Substitutions in a minibinder against a bacterial TIGR04076 family protein

Target, a bacterial TIGR04076 family protein: MYKVKIEVIKTHFDEDLAKEFGVDSVCPMHKVGESFISLGFDKPQGFCDEAWKAIYQYVFALAHSDRENVFYFKDWIKKPGIAINSCNDGIRPVIFKLTRLDSKAQIDDFYKE

Starting binder, 74 residues: GKFEEIMDLARQINPNPVVVEAFENLVKEILSLSKSDGNKLADLGQKELRMVLSPEDQARLDRIFELLKQMINQ

Folding the sequences together gives this model.
């Protein structure tokens, strides 16, 4: 299985919805420029639980696919080994770039302390 | 056989062909390992994937890994 890098590349903020429902800021959990490594199907330490529920299937697909162009629809993303996904926040979503790395995870990587 | 039942259950959990293909590759990797390492990776996969599933899909996943462990230990 391939390792997958998760990068926070953008945050959004819907000003109208935020005002109506009392949301004062962009996501407090993640900042643009943060990055994480998944070993193929694990949530990285410090990564938001709700964001993981939204993106885990894309991390899993990248990590375990035999092909570089894993996301179907050949014209969807014209960069091999990449997915662009958001968390489930409807007012202030965080945008993640998921990149399959060339390095593979080993079983022992899950047991390192 | 057991492999076909595993893949049918996997499609019931998530029919996305990209995810199904990725799961088939995980199964093949587990079966390619030693018995000890295969069981370790199966336990890790079951634990991590289970966390994001509904109770109904957790039952399907548990059945998948029950079948897979039978194949590993034969």
């Amino acid at each position: 299985m391939y390792k997958v890098k998760i990068e926070v590349i953008k945050t959004h903020f819907d000003e109208d919805l935020a005002k109506e429902f009392g949301v004062d800021s962009v996501c407090p959990m993640h900042k643009v420029g943060e990055s994480f490594i998944s070993l193929g199907f694990d949530k990285p330490q410090g990564f938001c639980d709700e964001a993981w529920k939204a993106i885990y299937q894309y991390v899993f697909a990248l990590a375990h696919s035999d092909r570089e162009n894993v996301f179907y629809f050949k014209d969807w993303i014209k960069k091999p080994g990449i997915a662009i996904n958001s968390c489930n926040d409807g007012i202030r979503p965080v945008i993640f770039k998921l990149t399959r790395l060339d390095s593979k995870a080993q079983i022992d990587d899950f047991y390192k302390e | 056989g057991k492999f076909e039942e595993i893949m049918d259950l996997a499609r019931q959990i998530n029919p996305n062909p990209v995810v199904v293909e990725a799961f088939e590759n995980l199964v093949k990797e587990i079966l390619s390992l030693s018995k000890s390492d295969g069981n370790k990776l199966a336990d890790l996969g079951q634990k991590e994937l289970r966390m994001v599933l509904s109770p109904e899909d957790q039952a399907r996943l548990d059945r998948i890994f029950e079948l897979l462990k039978q194949m590993i230990n034969q």

The site is rich in aromatic side chains, and the binder meets it mainly with helices 2 and 3. Helix 2 lies across target F60, A61 and H64, with binder E21 forming a salt bridge to target R67. Helix 3 runs from target I107, F110 and Y111 past F41 to K53 and Y56.

All structures and binding outcomes here are computed, and none has been tested by experiment. Each trial is made from the working design, the best so far, and compared with it.

Trial 1, A22V+E29R+L53I: a predicted regression from the starting design. Beforehand, binder A22 nestles among target F60, A61 and H64, binder E29 hydrogen-bonds to the target M1 backbone, and binder L53 grazes target Y56. The variant cannot be placed reliably, so crowding by the branched valine is only a guess. The starting sequence remains the working design.

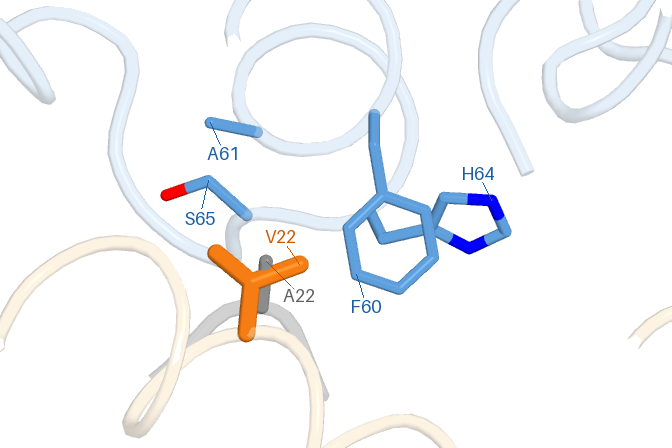
A22V beside target F60, A61, H64 and S65, with the old side chain gray, the new one orange and target residues blue. Here and below, any dashes link polar atoms that lie close in one sampled model; the text follows the consensus of the predictions, so the two can differ.

Trial 2. The binder bearing N14D+F23W is predicted to bind about as well as the working design. Aspartate at binder loop position 14 gives up the hydrogen bond to target Q57. Tryptophan rests against target F60 as phenylalanine did, and binder L49 picks up target F41. These changes may be minor or may cancel, and neither substitution is kept.

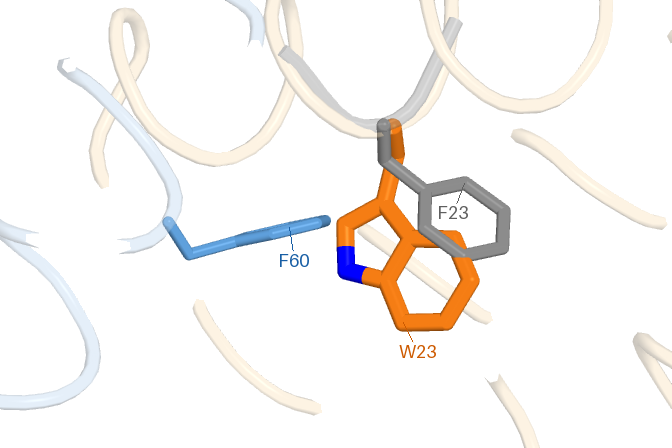
F23W beside target F60.

Trial 3. Following V18Q+L41W+V52M, the target is expected to be bound less well. Binder residue 18 shifts from target V70 to F71 and F73, the tryptophan adds target A105, Q106 and F110, and the methionine adds target W52. Elsewhere, the hydrogen bond to target Q57 goes, binder D37 leaves target I107, and binder L44 leaves target Y111. The larger side chains may gain their contacts at their neighbors' expense. The set is dropped.

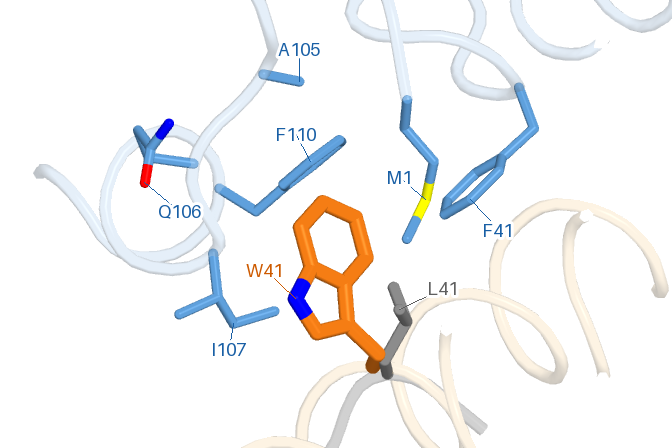
L41W among target M1, F41, A105, Q106, I107 and F110.

Trial 4, E24D+L26H+G45A: a large predicted improvement on the working design. Histidine on helix 2 keeps leucine's contacts with target F60 and H64, reaches F41 and hydrogen-bonds to H64. On helix 3, alanine settles against target F41, which glycine only brushed. Binder L49 also gains target F41, and binder E29 sits more closely against target M1. Binder residue 24 has no lasting contact in either form.

Better coverage of target F41 is a plausible cause, along with alanine's greater preference for a helix, although no substitution is tested alone. All three enter the working design.

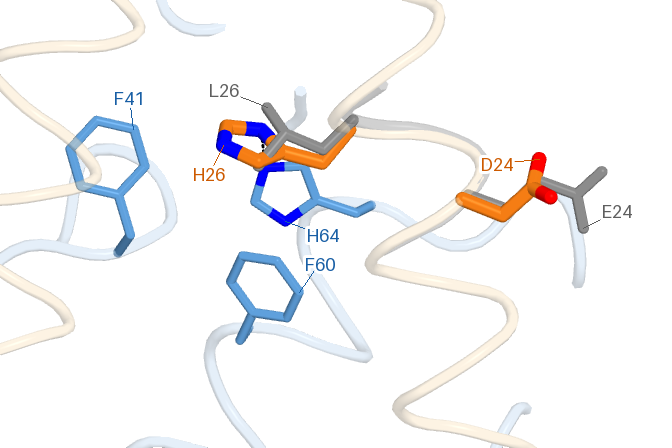
L26H and E24D, with target F41, F60 and H64.

Trial 5. The binder bearing N25L+L44F+A45T is predicted to stick less well than the working design. Leucine touches target H64 but cannot make asparagine's hydrogen bond to its backbone. Phenylalanine keeps target F41 and F110 but loses Y111, and threonine only skims target F41. Binder H26 and L41 gain contacts while A22, E29 and K40 lose some. The missing hydrogen bond and a poorer fit around target F41 may both contribute. Nothing is carried forward.

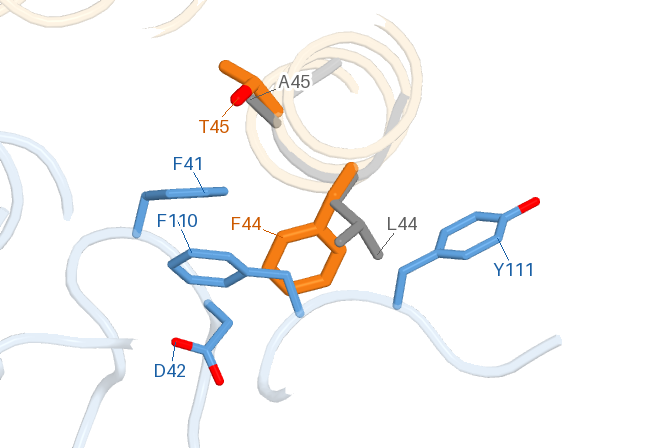
L44F and A45T, with target F41, D42, F110 and Y111.

Trial 6. Following F23M+L49Y+V52L, modelled binding is far weaker. Methionine still meets target F60, tyrosine still meets target F41 and F60, and leucine adds target W52 to K53 and Y56. Binder V19 also closes on target F60. The contacts do not explain the decline, and the working design stands.

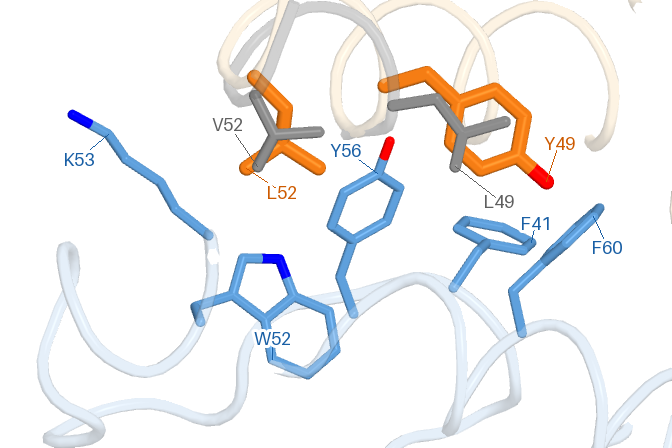
V52L and L49Y, with target F41, W52, K53, Y56 and F60.

Trial 7, V19Y+L41M+V52Y: a regression in predicted binding. Binder Y19 lies against target Q57 and A61, where valine made only glancing contact with Q57 and F60. Binder M41 adds target F110 and binder Y52 adds target W52, while binder D37 loses target I107. As in trial 3, enlarged side chains reach more of the target without benefit, perhaps because they disturb the seating of helix 3. The variant is set aside.

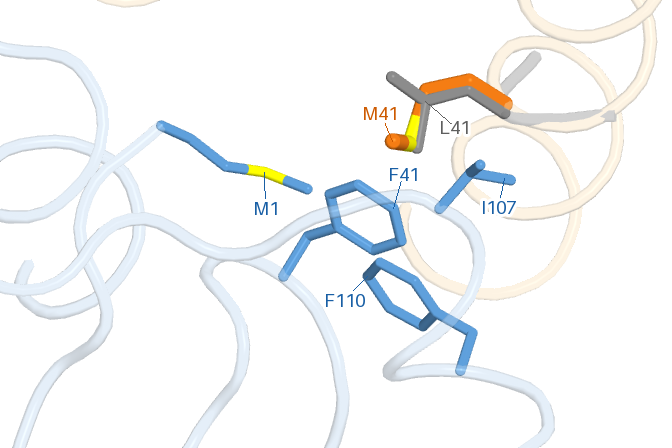
L41M among target M1, F41, I107 and F110.

Trial 8. The binder bearing E29T+L44H+V52I is predicted to hold the target far less well than the working design. The short threonine loses glutamate's hydrogen bond and contact with target M1. Histidine trades target Y111 for a hydrogen bond to target D42, and isoleucine keeps target Y56 but loses K53. Binder L41 gains target F110, but binder D37 and K40 leave target I107 and binder L49 leaves target F41. The new polar contact apparently cannot offset such widespread losses. None is kept.

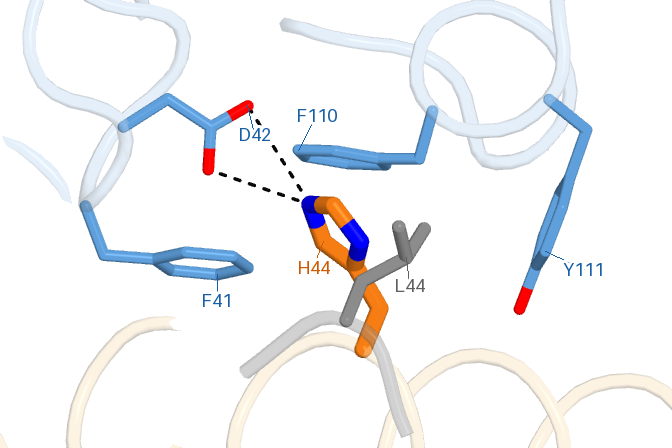
L44H beside target F41, D42, F110 and Y111.

Trial 9. Following V18Q+A22T+L41E, the target is expected to be bound far more weakly. In the working design, binder V18 touches target V70 and F71, binder A22 touches target F60 and A61, and binder L41 touches target M1, F41 and I107. No dependable bound arrangement emerges for the variant. Polar or charged groups would be costly to bury on these nonpolar patches, a reasonable but unconfirmed explanation. The set is discarded.

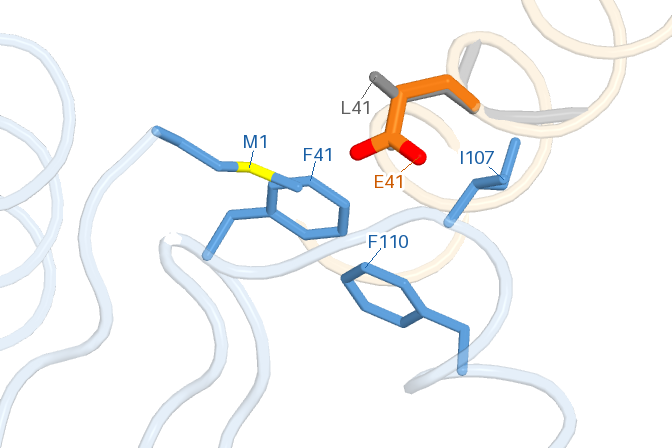
L41E, with the variant laid onto the earlier design's pose, beside target M1, F41, I107 and F110.

Trial 10, N16D+E21D+N25S: a large predicted regression. Binder loop residue 16 swaps a faint contact with target Q57 for one with Y72. Binder D21 keeps the negative charge but loses the salt bridge to target R67, and binder S25 touches target H64 without bonding to its backbone. Binder L49 also loses target F60. Both shortened side chains on helix 2 seem to lack the reach their partners require. The working design is unchanged.

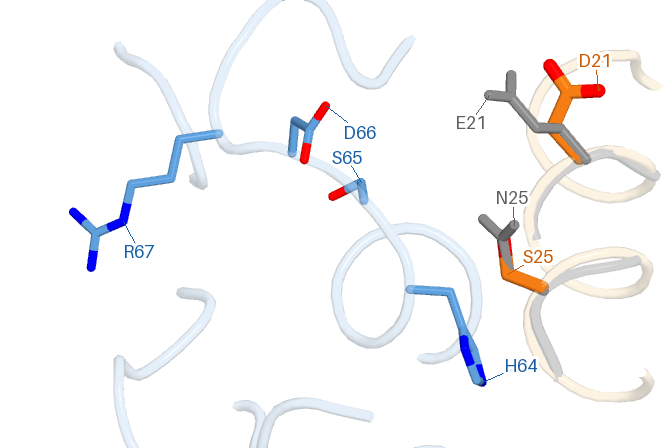
N25S and E21D, with target H64, S65, D66 and R67.

Trial 11. The binder bearing K40R+L44E+V52Y is computed to bind far worse than the working design. Arginine leaves target I107 and only brushes Y111. Glutamate loses target Y111 and sets a charge against the rings of target F41 and F110, where leucine is probably the better match. Tyrosine hydrogen-bonds to target D49 and gains W52, but gives up Y56. These substitutions are dropped.

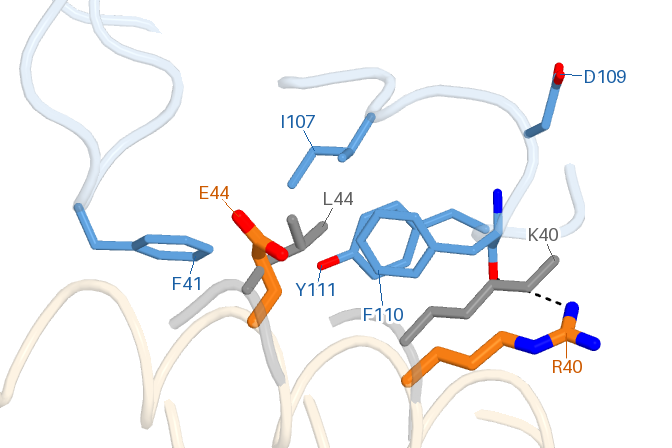
L44E and K40R, with target F41, I107, D109, F110 and Y111.

Trial 12. Following L33K+L49F, the target is predicted to be bound better than by the working design. Phenylalanine on helix 3 spans target F41 and F60 as leucine did, now offering a ring to two aromatic partners. Binder E48 gains a hydrogen bond to the target K43 backbone, while binder L41 loses target M1. Binder loop residue 33 stays clear of the target, though lysine may suit that spot if it faces solvent. Aromatic packing is a plausible cause, but the two effects are not separated. Both substitutions join the working design.

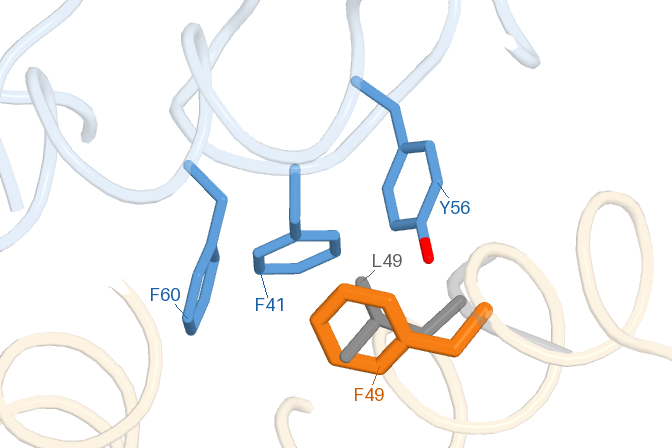
L49F beside target F41, Y56 and F60.

Trial 13, V19S+E21Q+H26S: a large regression in modelled binding. Binder S19 gains a hydrogen bond to target Q57, and binder F49 reaches target Y56. However, neutral binder Q21 loses the salt bridge to target R67, and binder S26 loses both target F41 and the hydrogen bond to H64. The bond from binder E48 to target K43 also goes. With trial 10, this suggests that position 21 needs both charge and length, though neither trial isolates it. Nothing is retained.

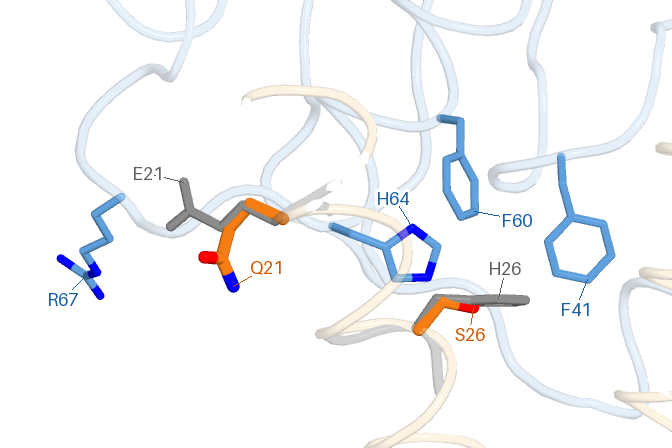
H26S and E21Q, with target F41, F60, H64 and R67.

Trial 14. The binder bearing K2R+S32G+F65Y is predicted to stick better than the working design. These positions, on helices 1, 2 and 4 respectively, make no persistent target contact before or after. Binder F49 gains target Y56, while binder H26 loses target F41 and its hydrogen bond to target H64, so those interactions appear dispensable. An indirect effect on helix arrangement is possible, but the contacts give no clear explanation. All three are carried forward.

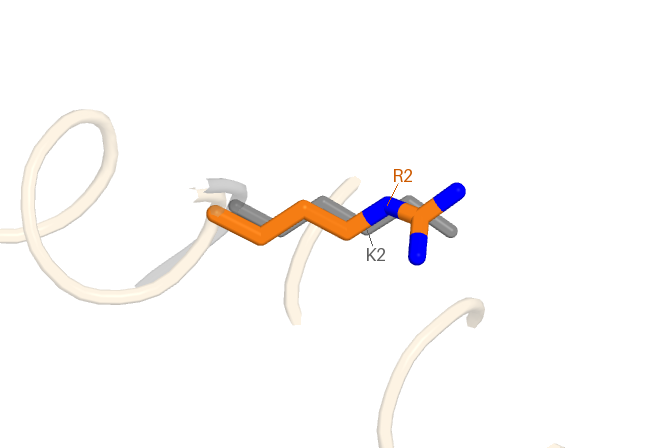
K2R, with no target residue close enough to be drawn.

Trial 15. Following L44F+V52Y, expected binding is far weaker. Phenylalanine again loses target Y111, and tyrosine exchanges target Y56 for W52, although binder L41 regains target M1. An aromatic site apparently does not welcome rings everywhere, and these two helix 3 positions seem better fitted by their original aliphatic side chains. The pair is dropped.

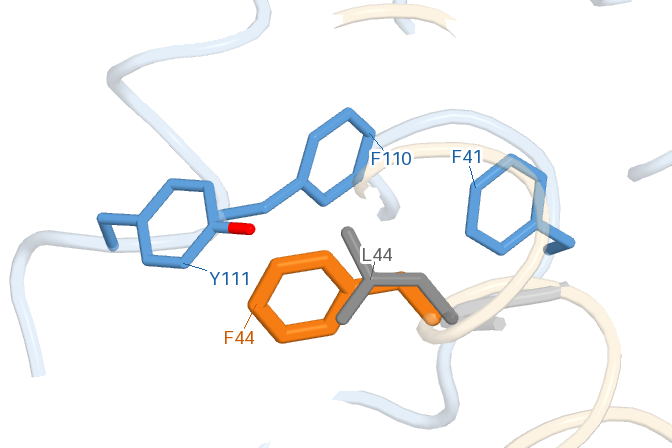
L44F beside target F41, F110 and Y111.

Trial 16, D37M+A45M+F49M: a large predicted regression. Binder M37 keeps target I107, and binder M45 extends from target F41 to F60. Binder M49 holds none of phenylalanine's contacts with target F41, Y56 and F60. Binder K40 engages target Y111 as binder L44 releases it, and binder E29 and E48 lose interactions with target M1 and K43 respectively. The long side chain at 45 may intrude on space the ring at 49 filled better. The working design stands.

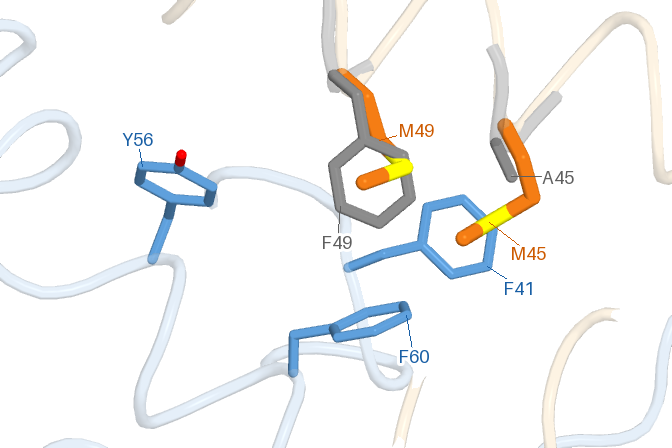
A45M and F49M, with target F41, Y56 and F60.

Trial 17. The binder bearing L41M+A45G+L53E is predicted to bind far worse than the working design. Beforehand, binder L41 and A45 both rest on target F41, and binder L53 lightly touches target Y56. The variant's placement is too uncertain to assign contacts. A cost for removing alanine's methyl group would agree with trial 4, but the other substitutions may matter as much. None is adopted.

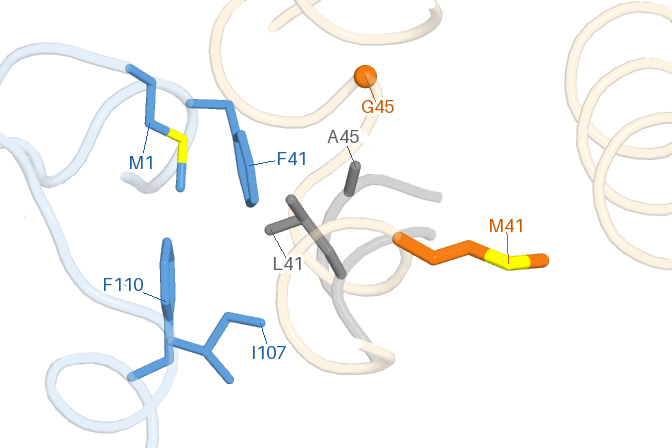
L41M and A45G, with the variant laid onto the earlier design's pose, beside target M1, F41, I107 and F110.

The best design overall is that of trial 14, carrying K2R+E24D+L26H+S32G+L33K+G45A+L49F+F65Y. It is predicted to bind far better than the start, and its interface is modelled with confidence.

Final binder: GRFEEIMDLARQINPNPVVVEAFDNHVKEILGKSKSDGNKLADLAQKEFRMVLSPEDQARLDRIYELLKQMINQ

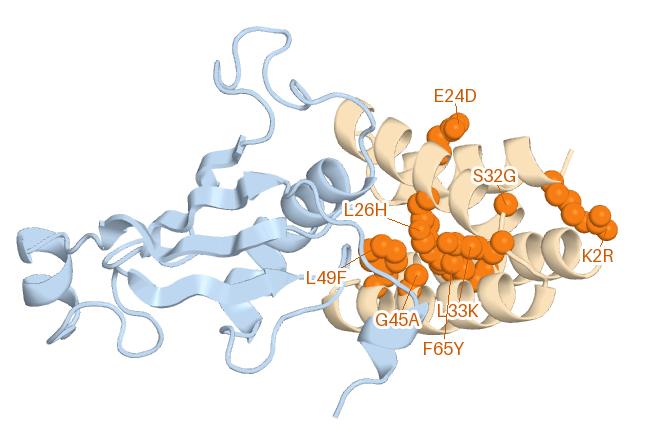
The final complex, with the target pale blue, the binder pale orange and side chains that differ from the start as orange spheres.

The predictions favor a binder that fits closely around target F41 and F60, though each positional preference is inferred from grouped substitutions. On helix 3, they favor leucines at 41 and 44 and a small alanine at 45 against target F41, phenylalanine at 49 across target F41, Y56 and F60, and a compact valine at 52 beside target K53 and Y56. On helix 2, they favor alanine at 22, an aromatic residue at 23 and histidine at 26 over target F60.

Around this core, they favor polar side chains with enough reach: binder E21 to target R67, and binder N25, E29 and E48 to the backbones of target H64, M1 and K43. They disfavor shortening the polar residues at 21, 25 and 29, neutralizing 21, placing charge at 41 or 44, and adding bulk at 41, 44, 45 or 52, even when the larger side chain touches more of the target.